# Reading a nanobody interface with a Duganella killer protein

The starting design is a 114-residue nanobody that sits against a largely helical surface of its target, the plasmid maintenance system killer protein from Duganella. Every structure and binding outcome here is a prediction, with no experiment behind it.

Target sequence: MSFQAKEIRHKGLQRFWNSAGKDTSGISASKAKVTRAILVHLHTARSLDDLRGGLGVSKNFKQLSGHACRYSIEVNANWRITFDCADPHSGELTNIDLEDLHRRGGAKRH

Starting nanobody: QVQLVESGGGLVQAEGSLRLSCLVSGDTFSYSVLGWYRQAPGKQREFVARISSGGNTFYADSVRGRFTISKDNSKKTLYLQMGSLQPEDTAVYYCRLFDFPDYWGQGTQVTVSS

In silico complex, binder last:
């Protein structure tokens, strides 16, 4: 799996990636270490299955309902990294975003 | 801030075994992608093995079945168990913490005699 920096839609996340992790101004410093690790896994995984198995259980990797090709990985209780993957076996990742779940009103989750 | 220190290299006879260790400082070990690379004299550094944070492993074809990568999160230590060693495995072995940019250890020499 791979991605180009232009596919990172969240501007703060894009600056973080492009600065080799030096510019955390658009993401909180408390998320930086976990965010780096997730981006490295996205860039190094051989497939979606490898990504799912490789992230460990705490990252809550899942396919988003209502979407054929969109997935999420938990950064912390409030934030997720989301992305599109049309080819689960070796495809390029697109539309990478950082989403703030606390704006959703704290609905219960299974 | 992150430092990687390899140990366990040495001289071993062909068909012998060695275990390499890499002690990693800092608090990111358990959720990092980690790996081993090697560089023989006059050659480019090459991939040996990789382990994800969740424990998925991947090996170069030349070492699959002979080498095993593993880690101990409590000791912040990455391992490479090398078996059935041959003279062509002679190299400096490096541990890597995948990041942007990467962190590398200083390397440990492995020499396999015939």
């Amino acid at each position: 799996m791979s991605f180009q920096a232009k596919e990172i839609r969240h501007k703060g996340l894009q600056r973080f990636w492009n600065s080799a992790g030096k510019d955390t101004s658009g993401i909180s410093a408390s998320k930086a270490k976990v965010t780096r690790a997730i981006l490295v896994h996205l860039h190094t995984a051989r497939s979606l299955d490898d990504l799912r198995g490789g992230l460990g259980v705490s990252k809550n990797f899942k396919q988003l309902s209502g979407h054929a090709c969109r997935y999420s990985i938990e950064v912390n209780a409030n934030w997720r990294i989301t992305f599109d993957c049309a080819d689960p076996h070796s495809g390029e990742l697109t539309n990478i975003d950082l989403e703030d779940l606390h704006r959703r009103g704290g609905a219960k989750r299974h | 801030q992150v430092q990687l220190v390899e140990s366990g290299g040495g001289l071993v006879q062909a068909e012998g075994s060695l275990r390499l260790s890499c002690l990693v400082s800092g608090d990111t070990f358990s959720y990092s992608v980690l790996g081993w690379y090697r560089q023989a004299p006059g050659k480019q550094r090459e991939f040996v093995a990789r382990i994800s944070s969740g424990g998925n492993t991947f090996y170069a074809d030349s070492v699959r079945g002979r080498f095993t990568i593993s880690k101990d999160n409590s000791k912040k230590t990455l391992y490479l168990q090398m078996g059935s060693l041959q003279p062509e495995d002679t190299a400096v072995y490096y541990c890597r913490l995948f990041d942007f940019p990467d962190y590398w250890g200083q390397g440990t020499q492995v020499t396999v005699s015939s």

Residues are numbered sequentially along each chain, without an antibody numbering scheme. In the binder's CDR1, Asp27, Thr28 and Tyr31 gather around target Lys33, while Val33 rests against target Val40 and His41. CDR2 supplies a run of hydrogen bonds to target His41, Thr44, Asp50 and Gly54. In CDR3, Phe98 meets target Thr44, Asp99 pairs with target Arg36, and Phe100 lies in a patch around target Trp17.

Each variant is built on the running best and compared with it. Both chains have a Gly54, so watch which one is meant.

## 1. S52E

Predicted binding is sharply reduced by S52E. The binder's Ser52, in CDR2, lies against target Gly54 and hydrogen bonds to its backbone. With glutamate, the complex cannot be placed reliably, so there are no new contacts to read. A long, negative side chain probably suits neither the close approach nor the nearby target Asp50.

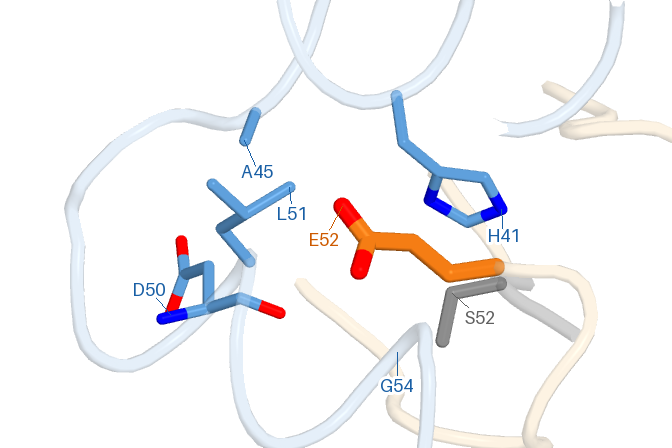
S52E, with the old side chain in gray, the new one in orange and target His41, Ala45, Asp50, Leu51 and Gly54 in blue. Here and below, any dashes link polar atoms that lie close in one sampled model; a bond that most other predictions lack is treated as absent in the text.

## 2. F100L

F100L, in CDR3, leaves predicted binding essentially unchanged. The binder's Phe100 contacts target Trp17, Ala20, Arg36 and Val40, and its backbone hydrogen bonds to Arg36. Leucine gives up that bond and the Val40 contact, which binder Phe98 picks up. The patch seems to accept a sizeable hydrophobic group without needing a ring. The running best keeps phenylalanine.

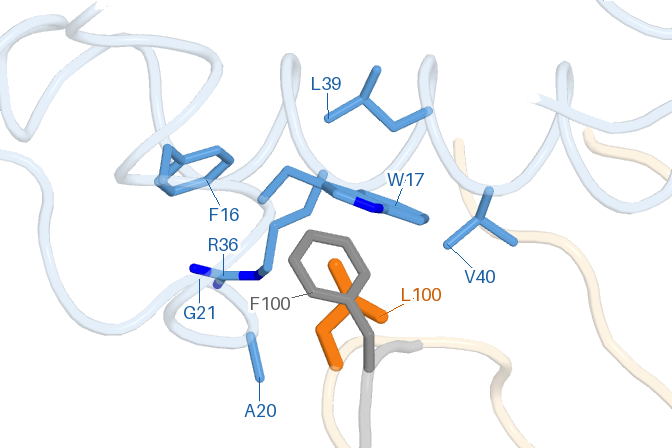
F100L among target residues including Trp17, Ala20, Arg36 and Val40.

## 3. G54T

With G54T, the nanobody is predicted to bind much more weakly. Its Gly54, in CDR2, makes a backbone-to-backbone hydrogen bond with target Gly54, and the threonine variant has no dependable docked position. Threonine branches right beside the main chain, which may be awkward where two backbones come this close.

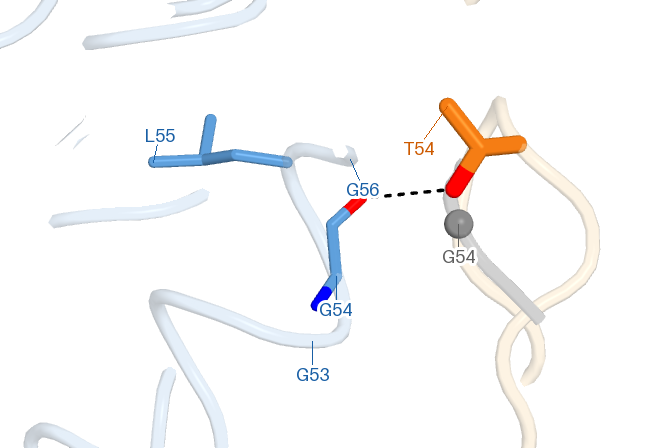
G54T beside target Gly53, Gly54, Leu55 and Gly56.

## 4. F98Y

F98Y is predicted to improve binding. Position 98 in the binder's CDR3 rests against target Thr44 both before and after, and the added hydroxyl shows no new hydrogen bond to the target. Elsewhere, binder Arg50 is no longer close to target Arg46. Easing that repulsion between positive charges could contribute, although the contacts do not show how tyrosine would bring it about. This variant becomes the running best.

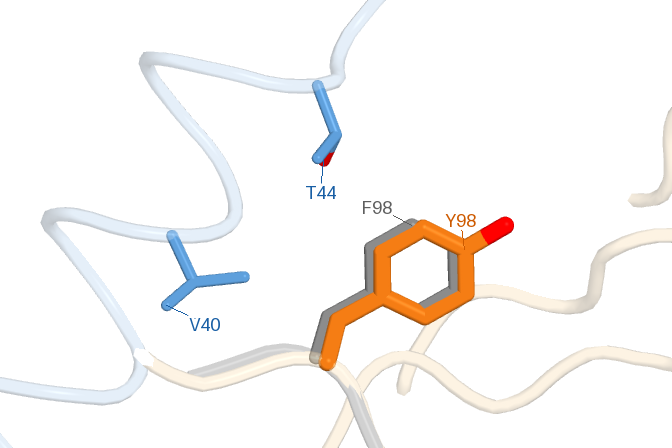
F98Y next to target Val40 and Thr44.

## 5. N56E

N56E is computed to be strongly unfavorable. Asn56, in the binder's CDR2, hydrogen bonds to both the side chain and the backbone of target Asp50 and lies against target Gly53 and Gly54. Glutamate keeps the glycine contacts but loses the bonds and brings its negative charge close to Asp50. Trading a hydrogen-bond donor for a repelling group is the likely cost.

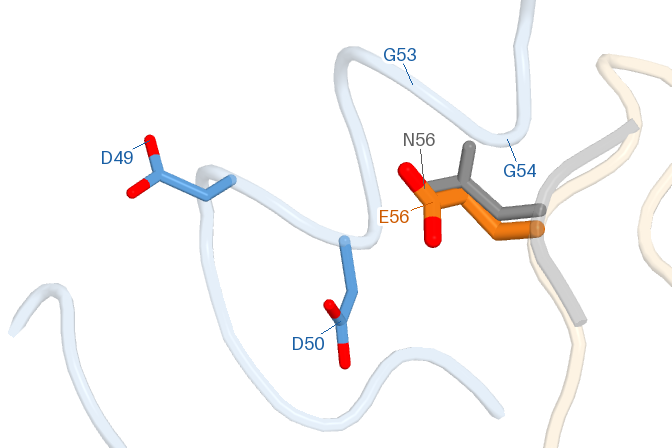
N56E with target Asp49, Asp50, Gly53 and Gly54.

## 6. Y31F

Y31F, in CDR1, is predicted to be harmless, though it brings no gain. In the running best, the binder's Tyr31 only brushes target Val34, Ala37, His41 and Lys59, and phenylalanine retains light contact with Ala37 and His41. The hydroxyl appears to contribute little. Tyrosine stays in place.

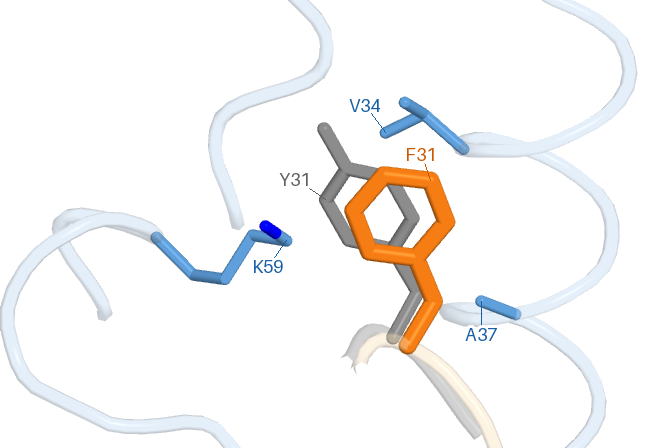
Y31F near target Val34, Ala37 and Lys59.

## 7. Y98L

Predicted binding falls steeply with Y98L. Where the binder's Tyr98 sits against target Thr44, leucine merely grazes Thr44 and Val40. Since phenylalanine and tyrosine both do better here, a broad, flat ring may matter more than hydrophobicity alone. The same side chain that is tolerated at binder position 100 is costly at 98.

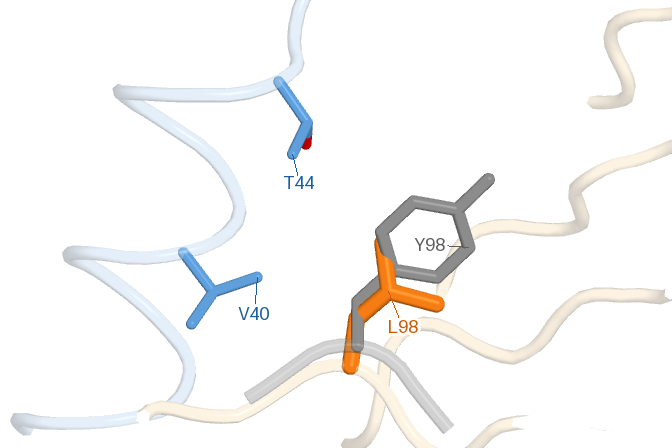
Y98L alongside target Val40 and Thr44.

## 8. G54Y

G54Y is predicted to impair binding severely. The backbone hydrogen bond between binder Gly54 and target Gly54 gives way to a model in which the nanobody's placement is uncertain. Tyrosine is not branched next to the backbone as threonine is, so bulk itself may be a problem in this part of CDR2.

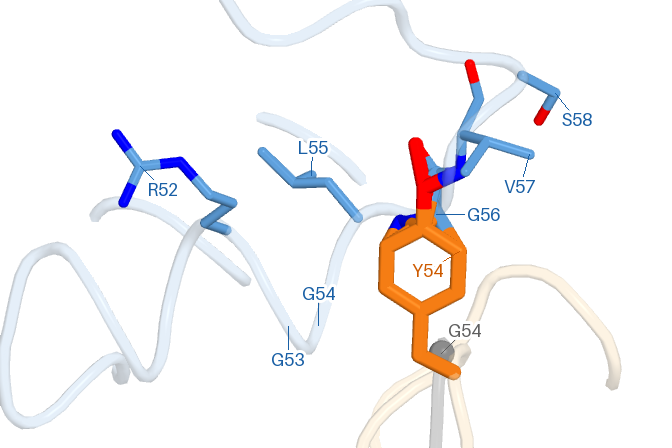
G54Y against the target stretch from Arg52 to Ser58.

## 9. G54N

The replacement G54N is predicted to be very harmful. Once more, no trustworthy complex emerges to show what becomes of the binder's backbone bond to target Gly54. Asparagine often substitutes for glycine in turns because it tolerates unusual backbone angles. Its poor showing here suggests that space is more limiting than loop geometry.

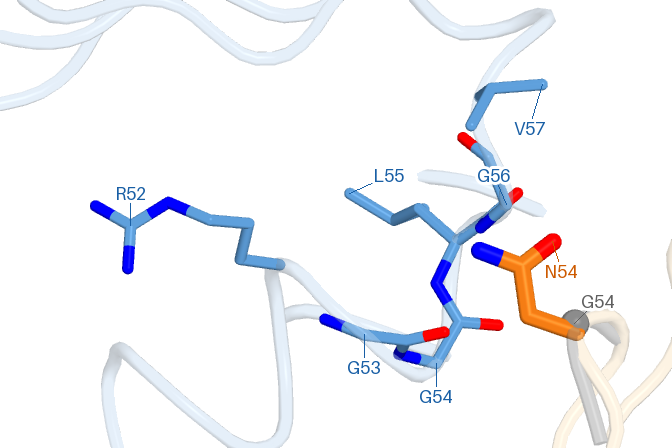
G54N, with the variant laid onto the earlier design's pose, beside target Arg52 through Val57.

## 10. P101W

The P101W variant is predicted to bind far more weakly. Pro101, in the binder's CDR3, makes only glancing contact with target Ala20, and the much larger tryptophan does no more. Binder Arg50 also comes close to target Arg46 again. These small differences do not readily explain so large a loss. One possibility is that proline's rigid ring holds the neighboring interface residues of CDR3 in position.

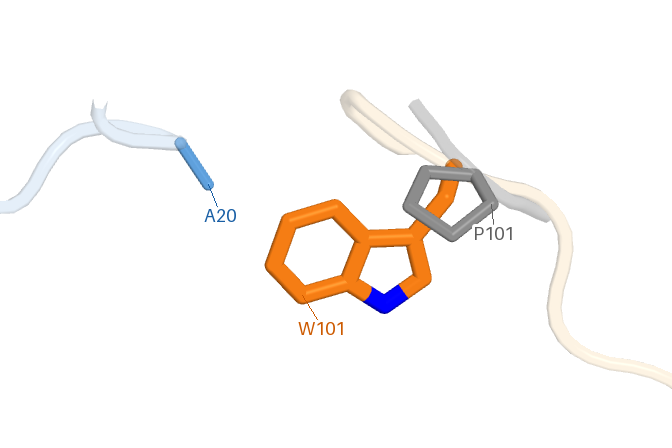
P101W near target Ala20, with the old binder laid onto the new pose.

## 11. S53V

S53V greatly reduces predicted binding. Ser53, in the binder's CDR2, hydrogen bonds to target His41 through both its backbone and its side chain, and also bonds to the backbone of target Gly54. Valine still touches His41 but makes none of these bonds.

The disturbance spreads: binder Ser52 loses its bond to target Gly54, binder Thr28 leaves target Lys33, and binder Val33 leaves target Val40. A new salt bridge from binder Arg50 to target Asp50 evidently does not compensate. A branched, nonpolar group seems ill suited to this polar junction.

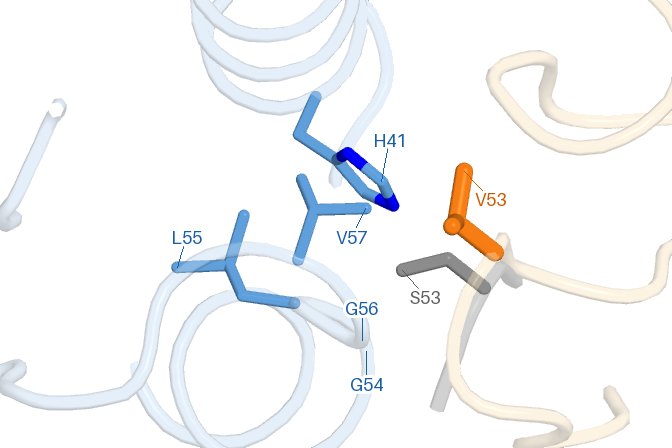
S53V with target His41 and Gly54 through Val57.

## 12. G54A

Predicted binding is about the same with G54A. Alanine preserves the binder's backbone hydrogen bond to target Gly54 and adds some packing against that residue, while binder Asn56 loses its bond to the backbone of target Asp50. Set beside threonine, tyrosine and asparagine, this suggests room for a methyl group and little more. Glycine remains in the running best.

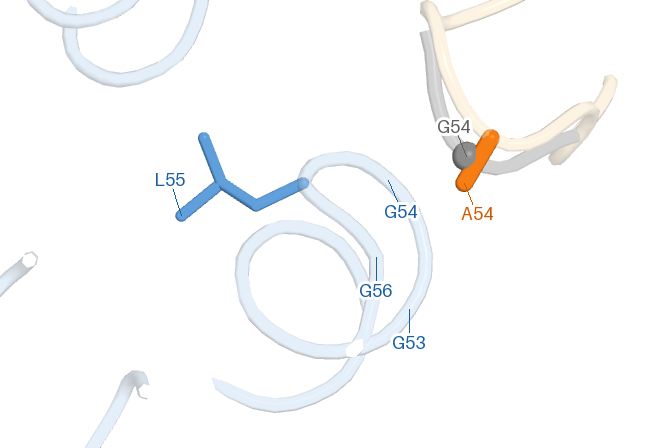
G54A next to target Gly53, Gly54, Leu55 and Gly56.

## 13. S53N

S53N is computed to be roughly neutral. Asparagine keeps the binder's backbone bond to target His41 and rests against that residue. Serine's other bonds, to His41 and target Gly54, are exchanged for one to the backbone of target Leu55, and binder Thr28 loses contact with target Lys33. The contrast with valine suggests that this position needs a hydrogen-bonding side chain, with some freedom in its partner. Serine is retained.

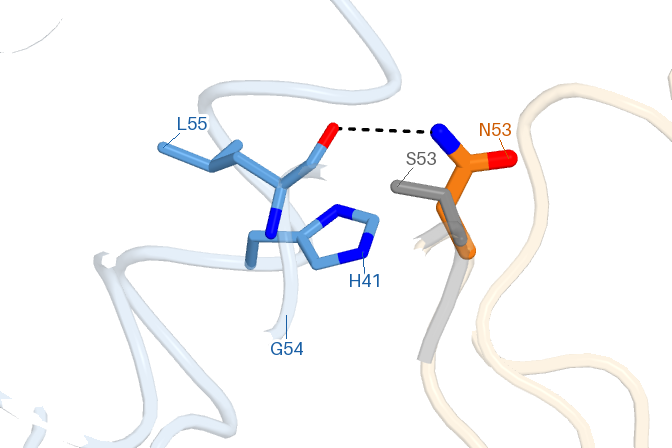
S53N beside target His41, Gly54 and Leu55.

## 14. R50S

R50S is predicted to be highly harmful. The binder's Arg50, at the start of CDR2, hydrogen bonds to the backbone of target Thr44, and the serine variant yields no well-defined complex. Serine is probably too short to span that gap. Arginine appears valuable here even though the positive target Arg46 is in the neighborhood.

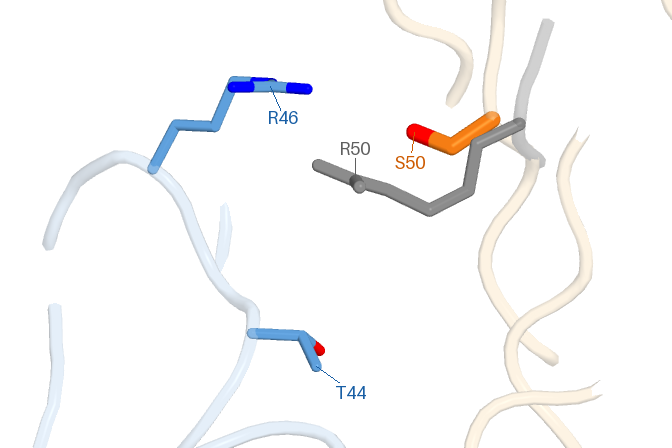
R50S with target Thr44 and Arg46.

## 15. F58N

With F58N, predicted binding holds steady. Phe58, in the binder's CDR2, lies against target Arg46, and asparagine maintains that contact while adding a hydrogen bond to it. Arginine can pair with either an aromatic face or a polar acceptor, and the two seem to be worth about the same here. The replacement is not carried forward.

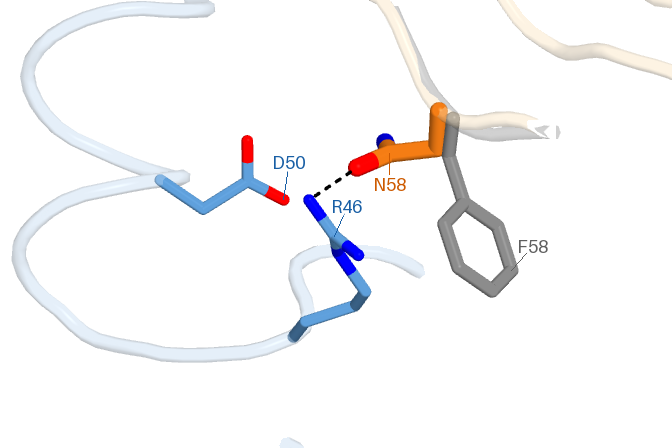
F58N near target Arg46 and Asp50.

## 16. D27A

The D27A variant is predicted to bind more tightly. Asp27, in the binder's CDR1, touches target Lys33 and forms a salt bridge with it. Alanine has no persistent contact with the target, and binder Thr28 also lets go of Lys33.

Contacts are only lost, so they do not explain the gain. Exposed salt bridges often contribute little because water competes for both charges, and releasing this one may let the loop settle more comfortably. This variant, carrying D27A + F98Y, becomes the running best.

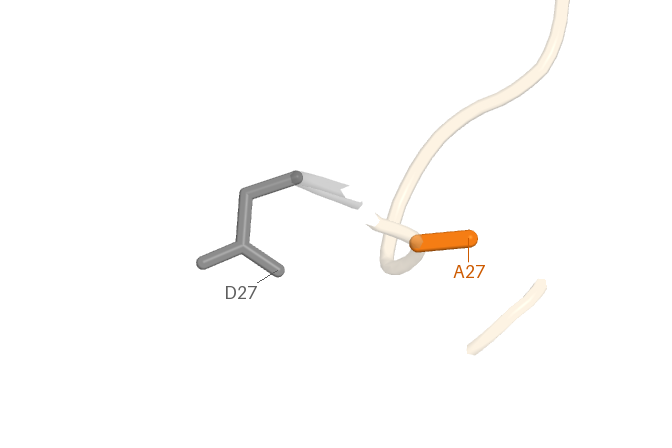
D27A, with the old binder laid onto the new pose and no target residue close enough to be drawn.

## 17. N56I

N56I is predicted to impair binding. Isoleucine at this CDR2 position still lies against target Gly53 and Gly54, but it cannot make asparagine's hydrogen bonds to target Asp50. The loss is milder than with glutamate, though the two were tried on different backgrounds. Both results fit the idea that the bonds matter and that a negative charge adds a further penalty.

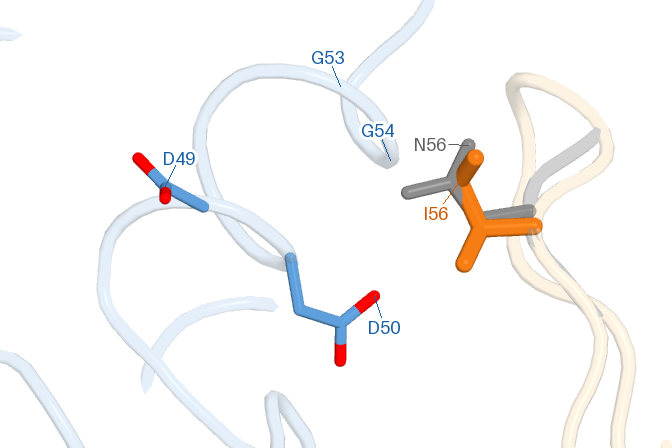
N56I beside target Asp49, Asp50, Gly53 and Gly54.

## 18. Y98L

Y98L, now in the presence of D27A, is computed to be strongly unfavorable. This time the binder's leucine does rest against target Thr44, as tyrosine does, so a missing contact cannot account for the result. The repeated loss supports a preference for an aromatic ring, perhaps because it covers the surface better or helps support CDR3.

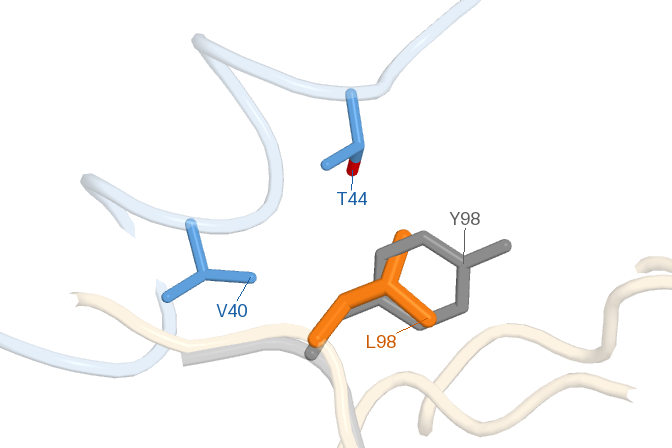
Y98L with target Val40 and Thr44.

## What this target wants

The best design overall is D27A + F98Y. Its predicted binding is greatly improved over the start, although the modelled interface is only moderately certain.

Final nanobody: QVQLVESGGGLVQAEGSLRLSCLVSGATFSYSVLGWYRQAPGKQREFVARISSGGNTFYADSVRGRFTISKDNSKKTLYLQMGSLQPEDTAVYYCRLYDFPDYWGQGTQVTVSS

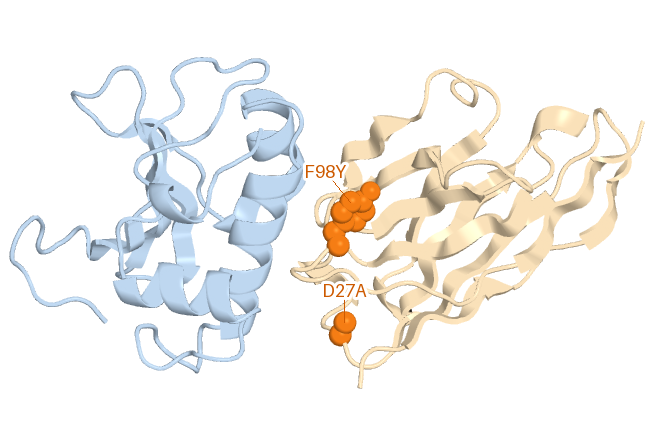
The whole final complex, with the target in pale blue, the binder in pale orange and the side chains that differ from the start as orange spheres.

The predictions favor a compact, hydrogen-bonding CDR2. Binder Arg50 reaches the backbone of target Thr44, Ser52 fits against target Gly54, and Asn56 bonds to target Asp50. Binder position 53 takes serine or asparagine beside target His41, and position 54 does best with glycine or alanine. Position 58 is more permissive, meeting target Arg46 with either phenylalanine or asparagine.

In the binder's CDR3, they favor an aromatic ring at 98 against target Thr44, with tyrosine ahead of phenylalanine. Position 100 accepts phenylalanine or leucine in the patch around target Trp17, and proline is worth keeping at 101. In CDR1, either tyrosine or phenylalanine serves at 31, and alanine is preferred to aspartate at 27 despite the lost salt bridge. Binder Val33 and Asp99 keep their contacts but were never varied, so their importance is untested.

The binder changes the predictions argue against are glutamate at 52 or 56, branched nonpolar groups at 53 or 56, side chains larger than alanine at 54, shortening Arg50 to serine, leucine at 98 and tryptophan at 101.